Side-chain replacements in a nanobody against a Lactococcus phage envelope protein

The target was a phage envelope protein from Lactococcus, possibly just one domain of it. Its site combined helices, strands and loops, with both charged and hydrophobic side chains.

Target sequence: MKLLNNLKNAMSKSEKVRPKIGGFPYLAECLREEGFTKNTWYLPSGDSFYFTKEGSLVIPGKPLIEDITTYPPYSEEKLISALRTDQSGETTFLEFLMNTWKSGIVKYEVNFIERYIIYYGADGETYKETYPAVEIN

The binder was a 117-residue nanobody that started as: EVQLVESGGGLVQPGGSLRLSCVGSGRSFRDLPTGWYRQAPGQEPEFLARINFNGLIIYADSVKGRFTISRDLAKSTVYLQMDYLKPEDTAVYYCNADLNFRGGQAWGQGTQVTVSS

Modelled complex:
């Protein structure tokens, strides 16, 4: 209950401060200010977790596919393409999640303290990007 | 591409109610976070409410308890029910769909709401 309100407060504040494009660093900083340390997304379930030092909050996802029979093979090239396409504003968030799943990603994790995102393949593959610090006024 | 059309604005007395509609079209609109902003003359745009990707509903403190966001997926429509309206609620109201927080947003052209005696 309190964590959900903190999440909603961070999201509301981010809407006030975000630029029209490239708003993710502002959302991430608003989450950090509300005490969140990490956000994790699981694919293809779409479940997300928001973590604090005192506990975590799960937001159940909408499955991207009905059944899982095999994992798509990991492809860093496909992943990078999906990331750049999304950053240019050409995909919805759901389309982005599907594209990362098709690139072999089963989980990704945002660290709000150190400002990085790590994408994980099913067999231990990783790919890491950082995002810039921003100032919230 | 996502296209948004607002409607339902108009003149209303203080204490009255109004329901705004935002009809969306284009790919995946039903799954997009969709919400409302307003802008009064000479003021910065103000966030009001949103239904996020995972179904969370977010309200700005200024309207919590008076405004209610909802949607009808069959009609591809998101609503803003505005109750107990005050003259300070006078503004152009904009519907917004967020393709993703990393990229961009789609906006409607706005609908005027005027609250006066």
């Amino acid at each position: 209950m309190k964590l959900l309100n903190n999440l909603k407060n961070a999201m509301s504040k981010s809407e006030k401060v975000r630029p029209k494009i490239g708003g993710f660093p502002y959302l991430a900083e608003c989450l950090r200010e509300e005490g969140f340390t990490k956000n994790t997304w699981y694919l293809p379930s779409g479940d997300s977790f928001y973590f604090t030092k005192e506990g975590s909050l799960v937001i159940p996802g909408k499955p991207l596919i009905e059944d899982i029979t095999t994992y798509p093979p990991y492809s860093e090239e496909k992943l990078i393409s999906a990331l750049r396409t999304d950053q240019s504003g050409e995909t919805t968030f759901l389309e982005f999640l599907m594209n990362t799943w098709k690139s072999g990603i089963v989980k990704y994790e945002v660290n709000f303290i150190e400002r990085y995102i790590i994408y994980y393949g099913a067999d231990g593959e990783t790919y890491k990007e950082t995002y810039p610090a921003v100032e919230i006024n | 591409e996502v296209q948004l059309v607002e409607s339902g604005g108009g003149l209303v007395q203080p204490g009255g109610s109004l329901r705004l509609s935002c009809v969306g079209s284009g790919r995946s609109f039903r799954d997009l976070p969709t919400g409302w902003y307003r802008q009064a003359p000479g003021q910065e745009p103000e966030f009001l409410a949103r239904i996020n990707f995972n179904g969370l509903i977010i309200y700005a403190d200024s309207v919590k308890g008076r405004f209610t966001i909802s949607r009808d997926l069959a009609k591809s429509t998101v609503y803003l029910q505005m109750d107990y309206l005050k003259p300070e609620d006078t503004a152009v109201y904009y519907c917004n769909a967020d393709l993703n927080f990393r990229g961009g947003q789609a906006w409607g052209q706005g609908t005027q709401v005027t609250v006066s005696s």

Numbering runs sequentially along each chain and follows no antibody scheme. All structures and effects on binding were computer predictions, not measurements. Each design was built on the current lead, initially the starting nanobody, and compared with it.

The first design made the CDR2 replacement F53Q, and the predicted effect was negative. F53 had rested against the target's W41, F93 and L97. The variant had no reliable pose, but a polar amide was probably a poor substitute for a ring on that hydrophobic patch.

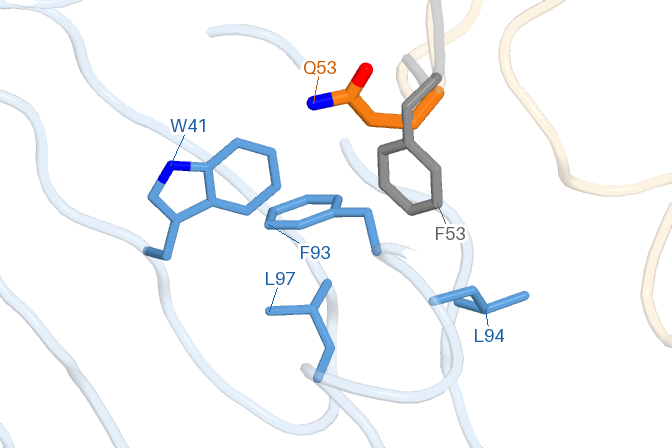
F53Q is shown with the old side chain in gray, the new one in orange, and target W41, F93, L94 and L97 in blue. These views use one predicted model apiece and draw its polar contacts as dashes; the text goes by what most predictions agree on, which may be fewer bonds.

Combining S28D in CDR1 with N100R and F101L in CDR3 gave a design far inferior by the score. S28 had only grazed the target, whereas N100 had hydrogen-bonded to target D86 and the T91 backbone, and F101 had sat among target S14, R18, G23, F24 and L27. The CDR3 changes were the likelier culprits, though no replacement was isolated and no dependable pose emerged.

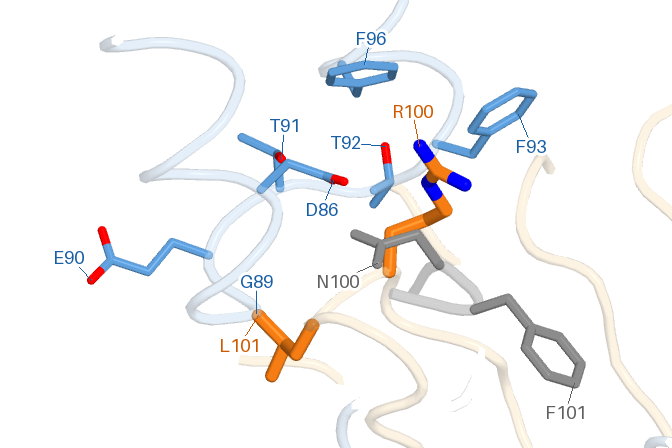
F101L and N100R are overlaid on the earlier pose near target D86, T91, F93 and F96.

G103L, in CDR3, had a negative predicted effect. The glycine had brushed target K20, I21, G22, D86 and G89. Leucine may have crowded that space or restricted the loop, but its placement was uncertain.

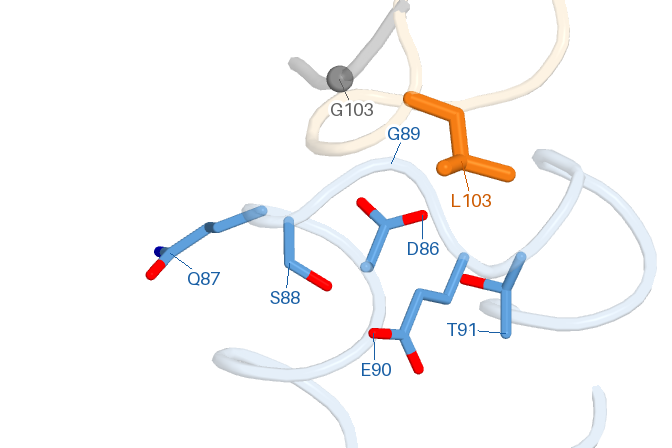
G103L is overlaid on the earlier pose beside target residues D86 through T91.

With L56I in CDR2, the design was inferior by the score. Leucine had contacted target L7, M11 and I59, and the variant could not be placed confidently. Isoleucine is similarly hydrophobic but branches closer to the backbone, so shape presumably mattered.

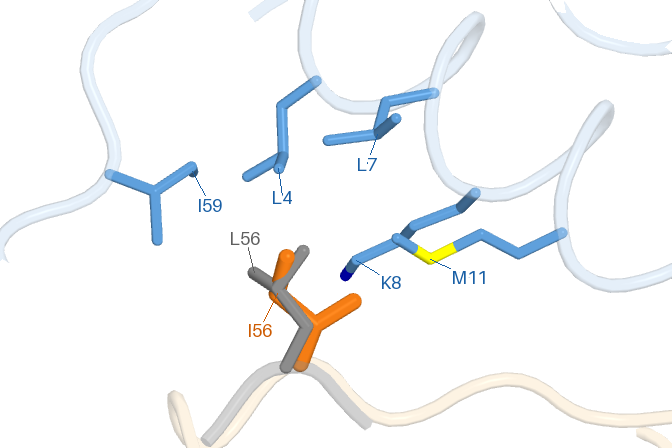
L56I appears with target L4, L7, K8, M11 and I59.

For R27P in CDR1, the predicted effect was negative. Arginine had formed a salt bridge with target E95 and a hydrogen bond to the E90 backbone. A proline side chain can do neither, a plausible explanation even without a trustworthy new pose.

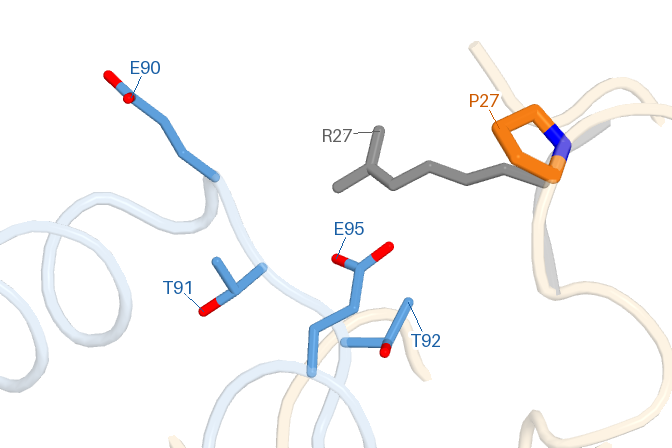
R27P is shown beside target E90, T91, T92 and E95.

The CDR3 replacement N100D came out inferior by the score. Asparagine had hydrogen-bonded to target D86 and the T91 backbone. The new pose was unresolved, but aspartate lacks the amide's donor group and would probably be repelled by D86.

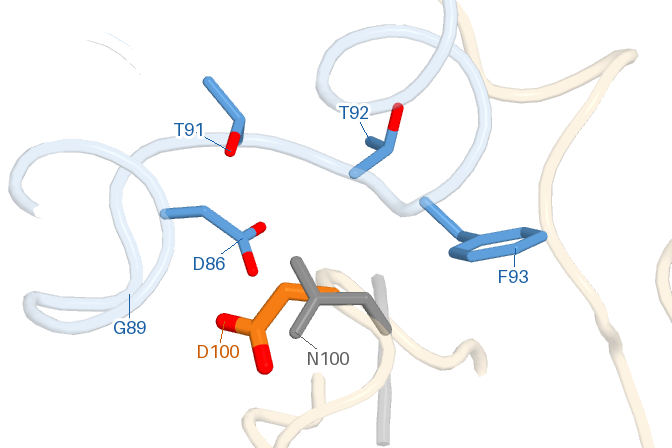
N100D appears among target D86, G89, T91, T92 and F93.

R27Y in CDR1 had a negative predicted effect. Tyrosine can donate a hydrogen bond but cannot replace the salt bridge to target E95. As with proline, the lost charge was a likely cost, and the pose remained uncertain.

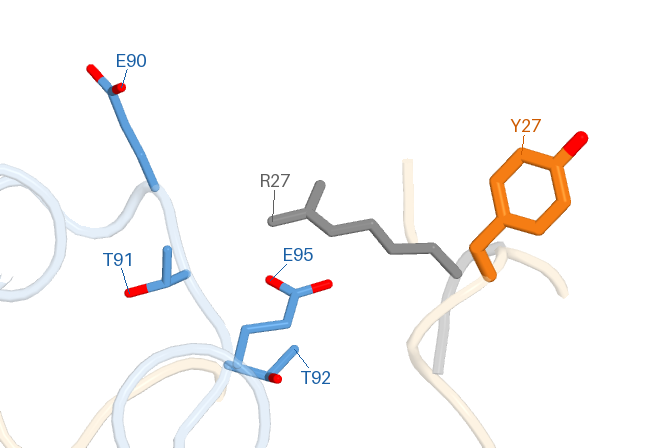
R27Y is overlaid on the earlier pose near target E90, T91, T92 and E95.

A design with R50K and L56P in CDR2 and D98E in CDR3 was far inferior by the score. R50 and D98 had formed salt bridges with target E15 and R18, respectively, and L56 had supplied hydrophobic contact. The charges were preserved, so altered reach or proline's backbone constraint could have been responsible. No reliable pose was available to help separate them.

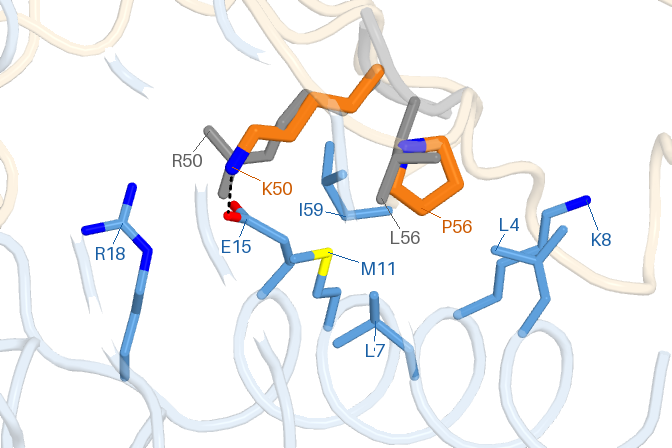
L56P and R50K are shown with target L7, M11, E15, R18 and I59.

L32I in CDR1 was essentially neutral by the score and was not kept. Both side chains leaned on target T92, suggesting that either shape fitted. Elsewhere, binder R50 lost its close approach to the like-charged target R18, without evident benefit.

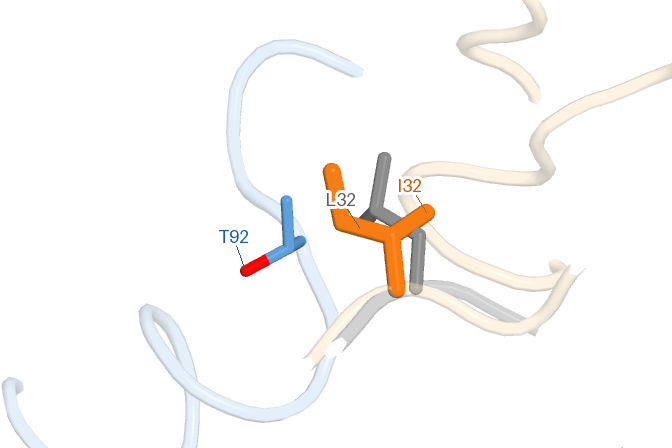
L32I is shown next to target T92.

The predicted effect of I57A, in CDR2, was negative. Isoleucine had hardly reached target K8 and the variant lacked a dependable pose, so the contacts did not explain the result.

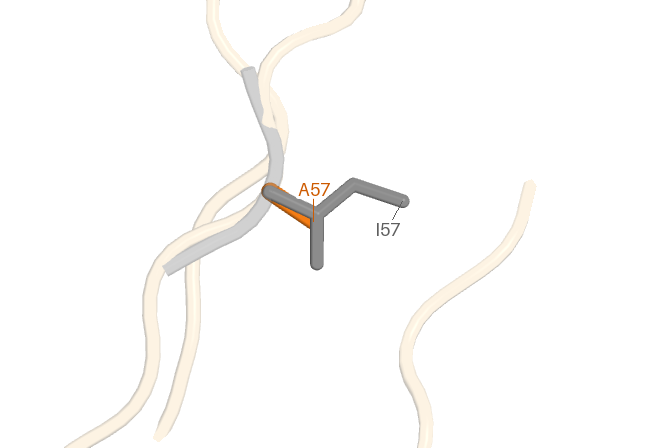
I57A is shown with no target residue near enough to draw.

Together, R27E in CDR1, L56I in CDR2 and G104Q in CDR3 were inferior by the score, leaving the starting nanobody as the current lead. R27E reversed the charge facing target E95, L56I had already been unfavorable alone, and G104 had only skimmed target K20 and G89. The pose was uncertain, as was each replacement's share.

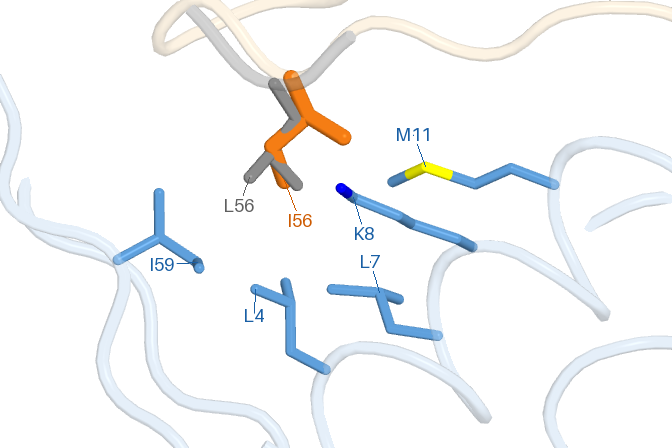
L56I is drawn against target L4, L7, K8, M11 and I59.

N54Q in CDR2 had a strongly positive predicted effect, and this design became the current lead. Asparagine had packed only against target I59. Glutamine kept that contact, reached W41 and hydrogen-bonded to S48, while binder Y59 gained a backbone hydrogen bond to target S12. The extra methylene apparently let the same amide reach partners on the target's strands.

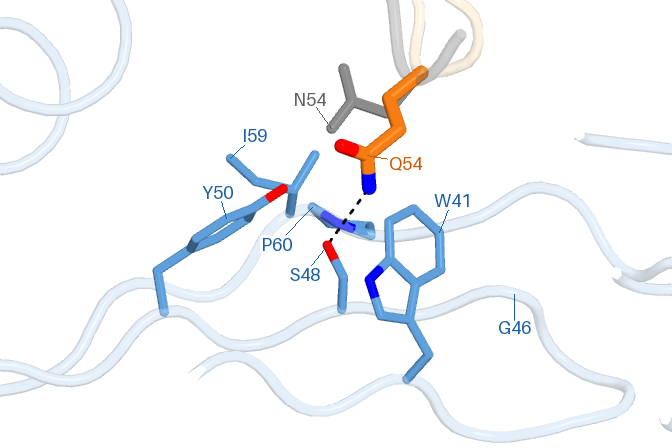
N54Q appears with target W41, G46, S48 and I59.

Adding N52T in CDR2 with F101M and G104D in CDR3 gave a design far superior by the score, and it became the current lead, with Q54 retained. Position 52 stayed in marginal contact with target M11. F101 had lain against target S14, R18, G23 and L27, but M101 occupied a different spot, among F93, F96 and Y108, with a backbone hydrogen bond to D86. Where G104 had merely grazed target G89, D104 packed against I21 and hydrogen-bonded to the G22 backbone.

Elsewhere, binder Y37 and Q54 gained hydrogen bonds to the target backbone at E15 and G46, respectively, and binder F47 gained contact with target S12. Hydrogen bonds from binder Y59, L99 and N100 to target S12, F93 and D86, respectively, were lost. CDR3 seemed to have resettled, with flexible methionine fitting an aromatic pocket, although no single replacement could be credited.

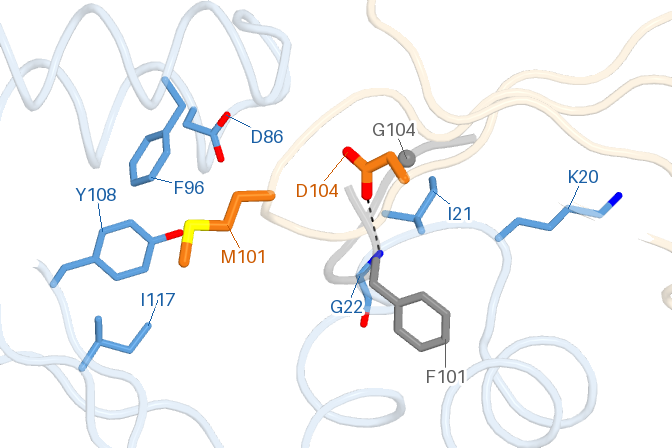
F101M and G104D are shown with the old binder overlaid on the new pose, near target I21, G22, D86, F96 and Y108.

L56W in CDR2 was inferior by the score. In the current lead, leucine touched target L4 and I59. Tryptophan kept those and added L7, K8 and M11, and binder L99 regained its backbone bond to target F93. These gains did not explain the decline, though the earlier isoleucine result also suggested a preference for leucine's shape.

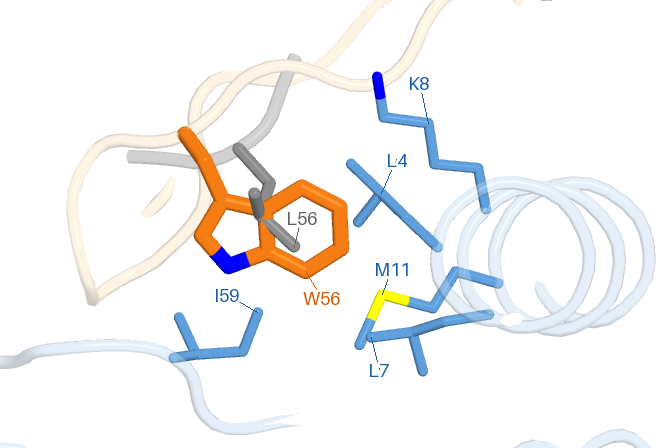
L56W appears among target L4, L7, K8, M11 and I59.

The CDR3 replacements N96I, N100Y and G103D had a strongly negative predicted effect. Position 96 made no steady target contact before or after. Y100 replaced a now loosely engaged asparagine, packing against target D86 and G89 and bonding to the T91 backbone. D103 lost glycine's backbone bond to target G23 and formed a salt bridge with R18, but sat near the like-charged E15. Meanwhile, binder D98 lost its own bridge to R18, and binder L56 traded target L4 and I59 for L7 and K8. Repulsion and competition for R18 may have outweighed the new contacts, though the replacements were not separated.

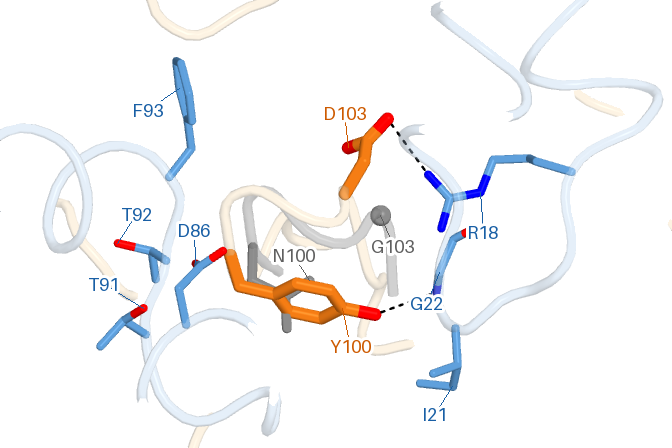
G103D and N100Y are shown with target R18, G22, D86, T91 and F93.

The best design overall carried N52T, N54Q, F101M and G104D. It was far superior to the start by the score, and its interface was predicted with confidence.

Final sequence: EVQLVESGGGLVQPGGSLRLSCVGSGRSFRDLPTGWYRQAPGQEPEFLARITFQGLIIYADSVKGRFTISRDLAKSTVYLQMDYLKPEDTAVYYCNADLNMRGDQAWGQGTQVTVSS

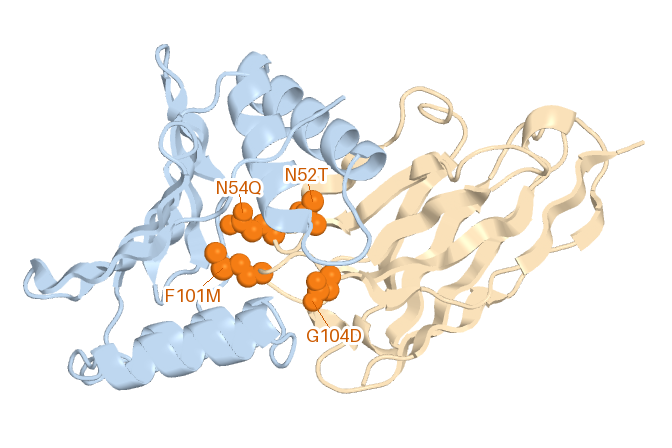
The whole final complex is shown with the target in pale blue, the binder in pale orange, and side chains that differ from the start as orange spheres.

For this target, the predictions favored a binder with an aromatic ring at 53 against target W41, F93 and L97, glutamine at 54 reaching target S48, and leucine at 56. In CDR3, they favored methionine at 101 in the target's aromatic pocket and aspartate at 104 beside target I21 and G22, supported only as a set with T52. Binder R102 and G103 held the target backbone around G23, while binder R27, R50 and D98 paired with target E95, E15 and R18, respectively.

The predictions argued against making binder position 53 polar, removing the positive charge at 27, reshaping 56, trimming 57 to alanine, enlarging G103, or placing an acid at 100 beside target D86. Added contacts alone did not guarantee better predicted binding.